Interviewer: The target is the toxin component of a putative toxin-antitoxin system from Butyrivibrio crossotus: MTPEEIIDLAKDFRQCYNTNDAIEVANSIGINVIMRKQNTDDFKAHIVKFDKYTPFICVNENFSPVSRNVLCAHELGHAILHEDTVYNQFDTSTDMIKQKQEYEANLFAVAFLCDEDEFNMPFSQMNNYVLKRILDENIYV

The starting design is a 69-residue minibinder: SNLSEDEIVKVFYEKFKDHLDELEKMNVDEARDLLREILEELAEKYGVPEGVVENLLEEALDIWKKMFQ

This is the structural model for those sequences.
Amino acid sequence: MTPEEIIDLAKDFRQCYNTNDAIEVANSIGINVIMRKQNTDDFKAHIVKFDKYTPFICVNENFSPVSRNVLCAHELGHAILHEDTVYNQFDTSTDMIKQKQEYEANLFAVAFLCDEDEFNMPFSQMNNYVLKRILDENIYV
Amino acid sequence: SNLSEDEIVKVFYEKFKDHLDELEKMNVDEARDLLREILEELAEKYGVPEGVVENLLEEALDIWKKMFQ
């Protein structure tokens, strides 16, 4: 998918469900969101994917409600965009695939959570450092 | 440990996936025992803190229940 297609997809989800609550959207499309209480230094969030099964998104409940939404939006990006990622035996391509997937999940999350006019730059022009900084500023206890 | 927490979680759930056929046939006590055994092996190999092990075990059991119960 191009960056523009990812942005449009994220906006479509937000518009279709009339919310930027990623937990609400995940549940609405059949993705199980599991809340776990743990030390915030040990765990933030992750996705559990099995080839044939609906993904599970796991979020640390000890983060603030705003932060849990940001964490979930990132994992929701993986759930929607990265279903057909195939394991590749080439280590270099695997590392590049992981970096691309993190960029794409971050782009999805920012486009889902934020309005583009909040920024002096279009989402499609943001690199992963900018996207990650936007998300990370809202991750707190 | 040489692995990040995300990598440890990934390795654990890859092993969970490898045991899906067995896990489907287990009761909750058997599933807990198998999942704990897997986590303890990873903890020995990668130095995973006990709190992380217990959290992953409870998470994995919740997932197992949703999949097979």

What is the site like?

Designer: The target's strands present hydrophobic Ile34, Val48 and Phe56 alongside Arg36 and His46, and its loops add Phe50 and Tyr53. The binder meets them with helices 1 and 3. Every structure and binding effect here is computed, not measured.

Interviewer: What do the binder mutations F16W and E59V do?

Designer: Computed binding goes down. Trp16 rests on the target's Phe50, as Phe16 does. In helix 3, Val59 still touches the target's Arg36 and Cys58 but cannot make Glu59's hydrogen bond to its His46, a plausible cost.

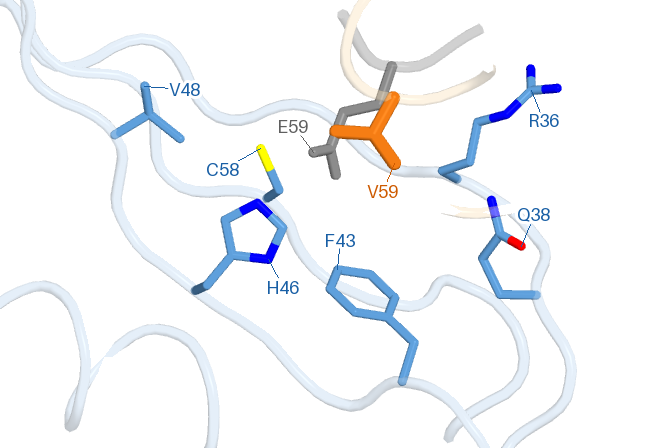
E59V near the target's Arg36, His46 and Cys58, with the old side chain gray, the new orange and target residues blue. Only one of the repeated predictions is pictured each time, with dashes for its possible hydrogen bonds; only those that persist from model to model count as bonds in the text.

Interviewer: And E5W, E59A and I63A?

Designer: They are far inferior by the score, with no reliable docked structure. The alanines remove the hydrogen-bonding carboxylate and most of Ile63, which covers the target's Ile34, Val48 and Phe56. Either loss could matter, as could the tryptophan.

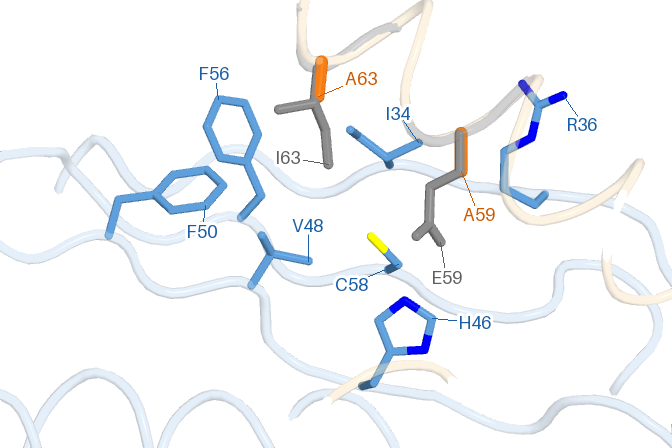
I63A and E59A laid onto the parent's pose, by the target's Ile34, His46, Val48 and Phe56.

Interviewer: What about N2H, K10A and E14K?

Designer: Computed binding goes up, and this becomes the parent sequence. In helix 1, Lys10 sits near the target's Lys98, so alanine, which grazes the target's Tyr87, may relieve repulsion. Positions 2 and 14 make no lasting contact before or after.

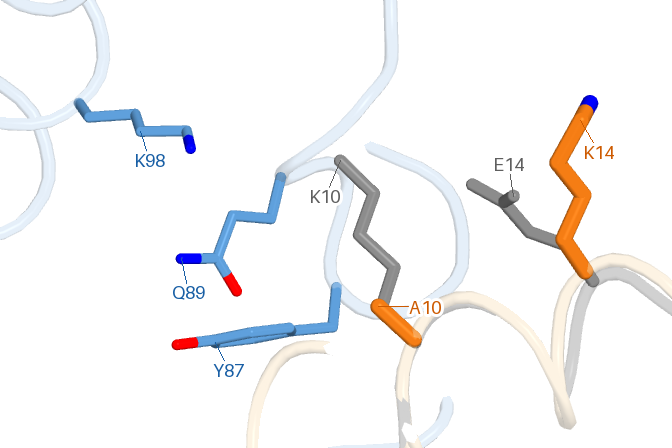
K10A and E14K with the target's Tyr87, Gln89 and Lys98.

Interviewer: How do K17W and E24R fare?

Designer: The pair is inferior by the score. Trp17 extends from the target's Phe50 to its Asp51 and Tyr53, and Arg24 hydrogen-bonds to that tyrosine. These added contacts don't explain the decline.

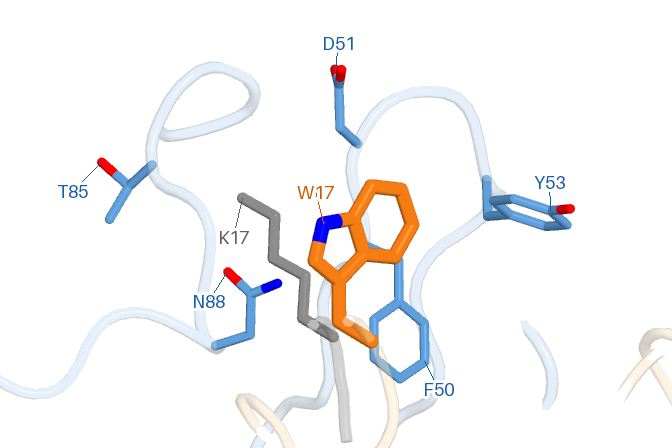
K17W beside the target's Phe50, Asp51 and Tyr53.

Interviewer: Next come Y13Q and E59D.

Designer: Computed binding goes down sharply, and the binder's placement becomes uncertain. Glutamine removes the helix 1 ring lying on the target's Val48, while aspartate may be too short to reach its His46.

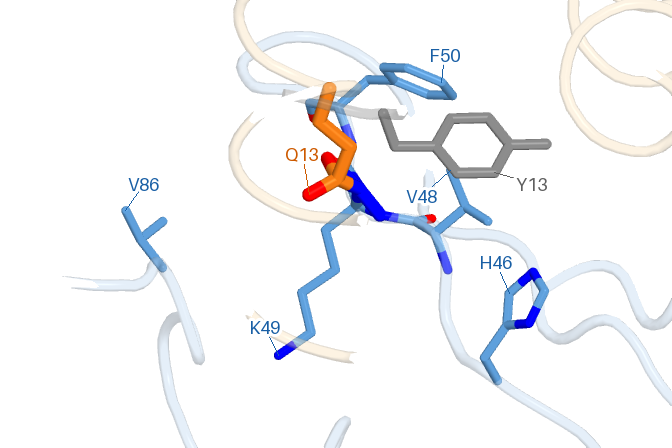
Y13Q near the target's His46, Val48 and Phe50.

Interviewer: What follows from L20Y, E59Y and D62N?

Designer: This round is far inferior by the score, without a dependable complex. Leu20, against the target's Phe50, gains bulk, as does Glu59. Neutral asparagine cannot keep Asp62's salt bridge to the target's Arg36. The effects cannot be separated.

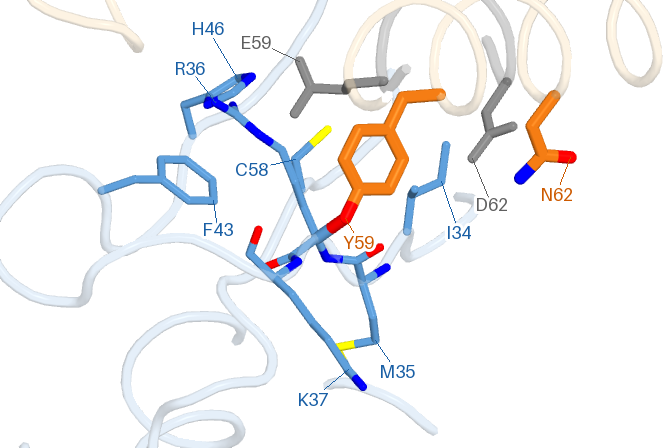
E59Y and D62N by the target's Ile34, Arg36 and His46.

Interviewer: And H2N, D6E and A10K?

Designer: Computed binding holds about steady, so the parent sequence stays. Asn2 makes no stable contact, while Glu6 and Lys10 approach like charges, the target's Glu102 and Lys98. Undoing two earlier mutations costs little, hinting that E14K matters more, though D6E clouds the comparison.

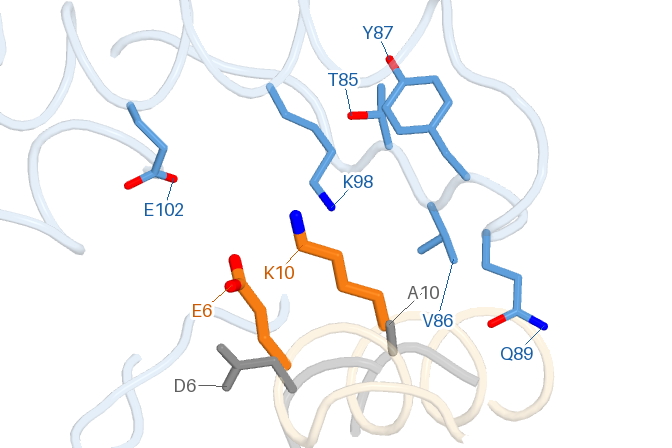
A10K and D6E with the target's Tyr87, Lys98 and Glu102.

Interviewer: How about A10I, Y13A and L20A?

Designer: Computed binding goes down steeply, leaving no trustworthy pose. Isoleucine adds bulk near the target's Tyr87, while the alanines trim side chains covering its Val48 and Phe50. Lost hydrophobic packing is a likely cause.

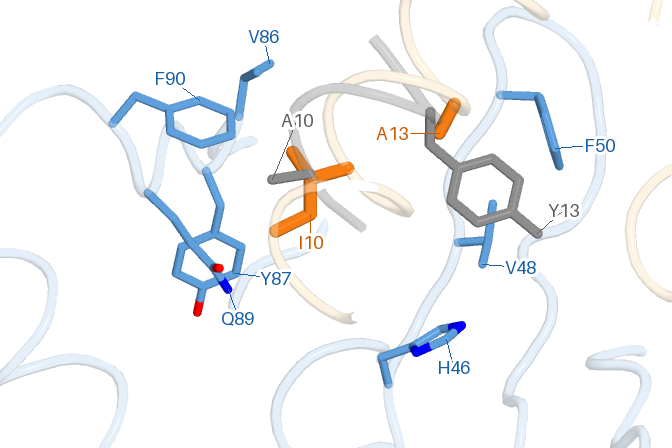
Y13A and A10I near the target's Val48, Phe50 and Tyr87.

Interviewer: What do E5I, D6F and M67F bring?

Designer: They are about level by the score, and are not kept. Ile5 removes a like charge beside the target's Asp42, and Phe6 reaches its Gln89. Phe67 meets the target's Phe50, Tyr53 and Phe56, just as methionine does. The binder's Ile63 loses the target's Ile34, so gains and losses may cancel.

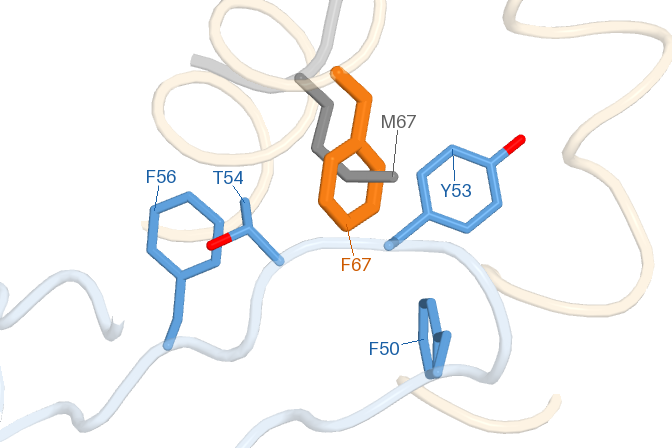
M67F among the target's Phe50, Tyr53 and Phe56.

Interviewer: And E5L with K66I?

Designer: This pair is superior by the score and joins the parent sequence. Leu5 only brushes the target's Asp42, but removes the neighbouring negative charge. In helix 3, Lys66 touches the target's Phe56, whereas Ile66 covers both that ring and its Ile34. A branched hydrocarbon plausibly suits this greasy patch, though neither mutation appears alone.

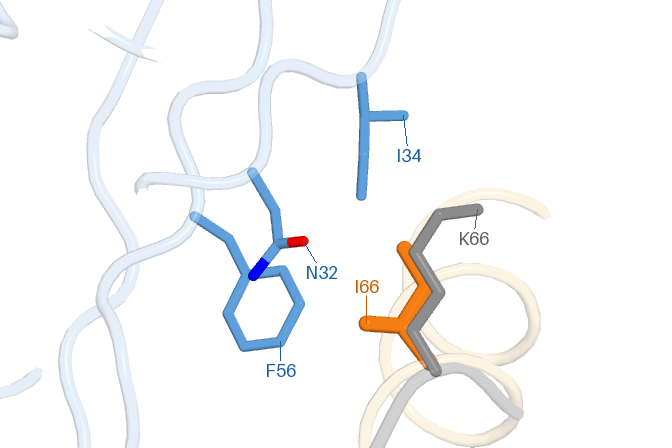
K66I by the target's Asn32, Ile34 and Phe56.

Interviewer: What happens with E58Y, E59D and F68T?

Designer: Computed binding goes down a long way. Tyr58 keeps contact with the target's Arg36 and adds a backbone hydrogen bond. Asp59 forms a salt bridge with that arginine but loses the bond to the target's His46, and Thr68 gives up Phe68's contact with the target's Tyr53. The new polar links apparently cannot compensate.

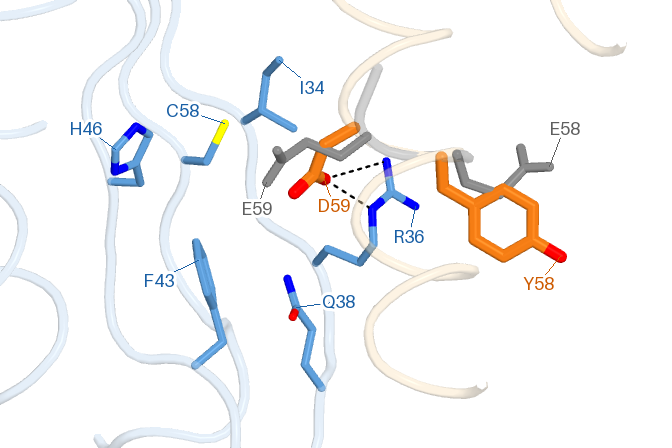
E59D and E58Y near the target's Arg36, His46 and Cys58.

Interviewer: What of D6T, V9I and E58D?

Designer: The result is far inferior by the score. Position 6 stays out of steady contact, Ile9 sits more fully on the target's His46 than valine does, and the shorter Asp58 nearly loses the target's Arg36. Such modest shifts hardly explain so large a drop.

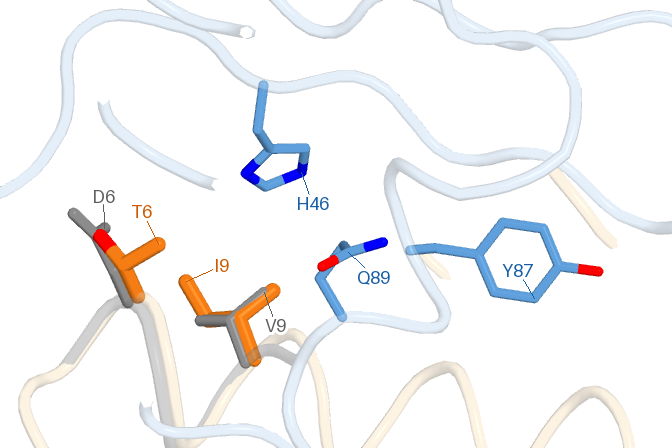
V9I and D6T with the target's His46, Tyr87 and Gln89.

Interviewer: And L5V with E7D?

Designer: Computed binding is essentially unchanged, and the parent sequence stands. Val5 skims the target's Asp42 like leucine. Asp7 trades Glu7's contact with the target's Phe90 for a spot near its Asp91, with little apparent penalty from the like charge.

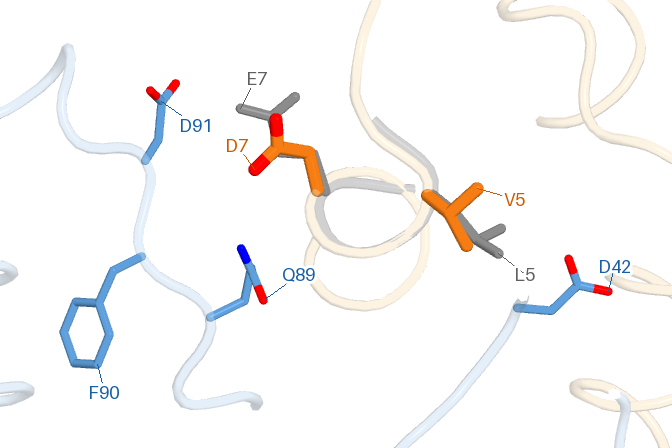
E7D and L5V by the target's Asp42, Phe90 and Asp91.

Interviewer: How do Y13I and M67F do?

Designer: They are far inferior by the score, and no convincing pose emerges. Since M67F is tolerated in an earlier combination, suspicion falls on Y13I. Isoleucine is hydrophobic, but may not replace a flat ring against the target's Val48.

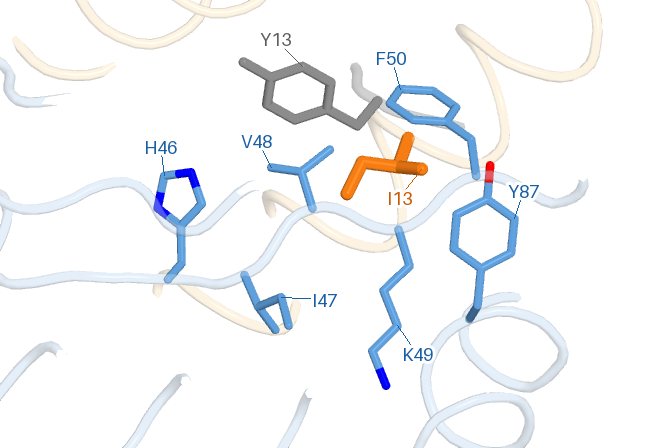
Y13I near the target's His46, Val48 and Phe50.

Interviewer: What about L5R and I63L?

Designer: Computed binding goes down. Arg5 gains hydrogen bonds to the target's Gln38 and the backbone of its Asp42. Leu63 keeps the target's Val48 and Phe56 but loses its Ile34, and the binder's Glu58 leaves the target's Arg36. Isoleucine's branching may fit better, although arginine could also be responsible.

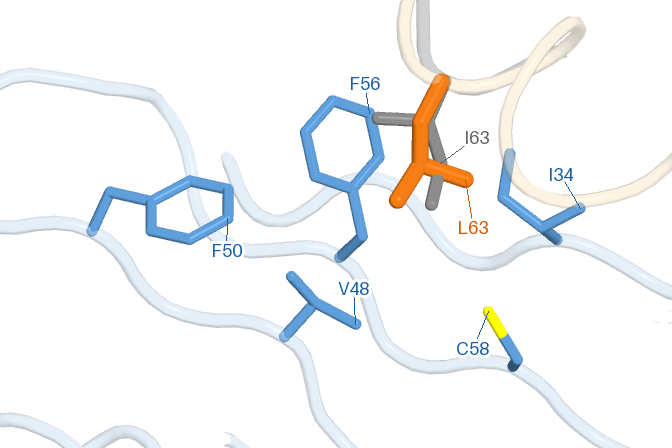
I63L against the target's Ile34, Val48 and Phe56.

Interviewer: And K14L, E59Q and I66T?

Designer: Computed binding goes down heavily, with no reliable placement. In the current parent, Lys14 forms a salt bridge with the target's Asp91, which leucine cannot. Gln59 keeps glutamate's length without its charge, and Thr66 brings a hydroxyl to the hydrophobic patch. Any of these could contribute.

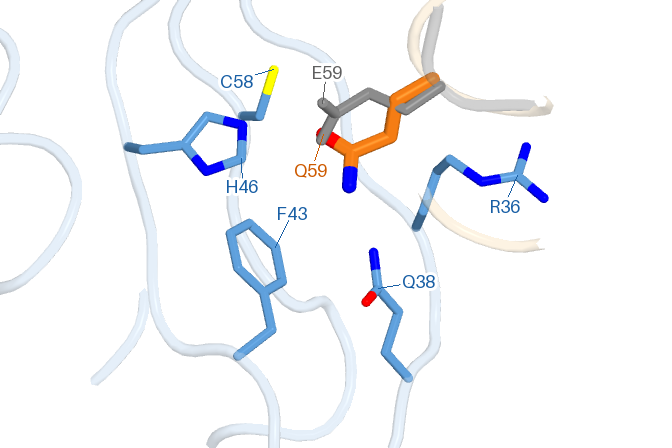
E59Q laid onto the parent's pose, near the target's Arg36, His46 and Cys58.

Interviewer: How do D6N, Y13F and F68W compare?

Designer: They are inferior by the score. Asn6 has no steady partner, and Phe13 still rests on the target's Val48, but Trp68 scarcely reaches its Tyr53. The binder's Val11 and Ile63 also lose the target's Phe90 and Val48, respectively. The pose survives, suggesting the ring at 13 helps hold it.

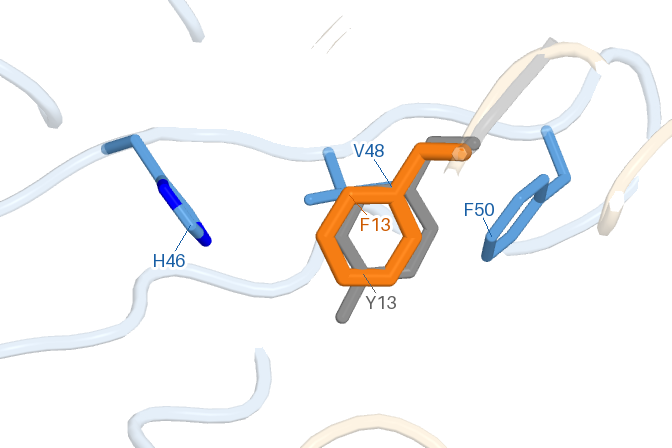
Y13F by the target's His46, Val48 and Phe50.

Interviewer: What do L5E, V9T and K14G do?

Designer: Computed binding goes down. Glu5 returns an acid beside the target's Asp42, and Thr9 leans on its His46 more than valine does. Gly14 loses the salt bridge to the target's Asp91 and may loosen helix 1. Both charge changes are plausible costs.

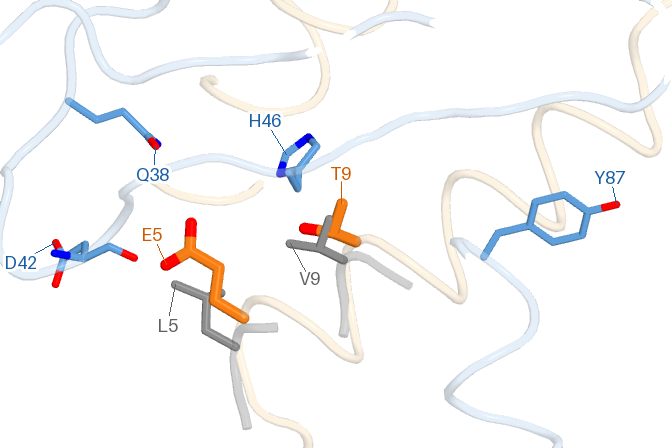
L5E and V9T with the target's Gln38, Asp42 and His46.

Interviewer: Which design is best overall?

Designer: The one carrying N2H, E5L, K10A, E14K and K66I, which is far superior to the start by the score and has a confidently predicted interface: SHLSLDEIVAVFYKKFKDHLDELEKMNVDEARDLLREILEELAEKYGVPEGVVENLLEEALDIWKIMFQ

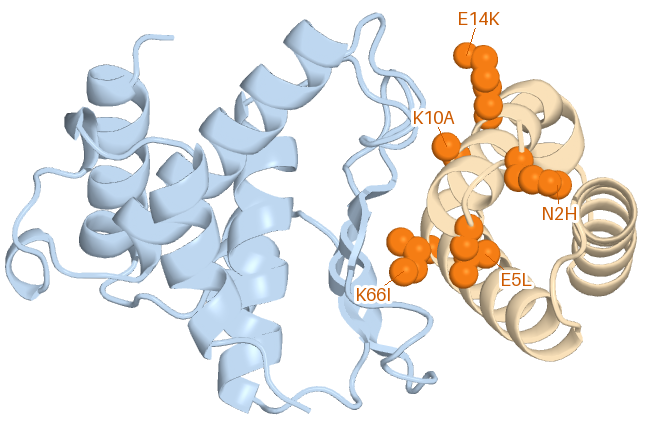
The final complex, target pale blue and binder pale orange, with side chains that differ from the start as orange spheres.

Interviewer: So what does this target want from a binder?

Designer: The predictions favor hydrophobic cover for the target's Ile34, Val48 and Phe56, supplied by the binder's Tyr13, Ile63 and Ile66. The target's Phe50 and Tyr53 take further packing from the binder's Phe16, Leu20, Met67 and Phe68. Around that core, the binder's Glu59 pairs with the target's His46, Asp62 with its Arg36, and Lys14 and Lys17 with its Asp91 and Asp51. A neutral aliphatic side chain seems to suit binder position 5.

The predictions weigh against shrinking the core side chains, losing the ring at 13 or replacing Glu59, and extra contacts alone do not guarantee a gain. Because mutations always come in groups, each single-position preference remains an inference.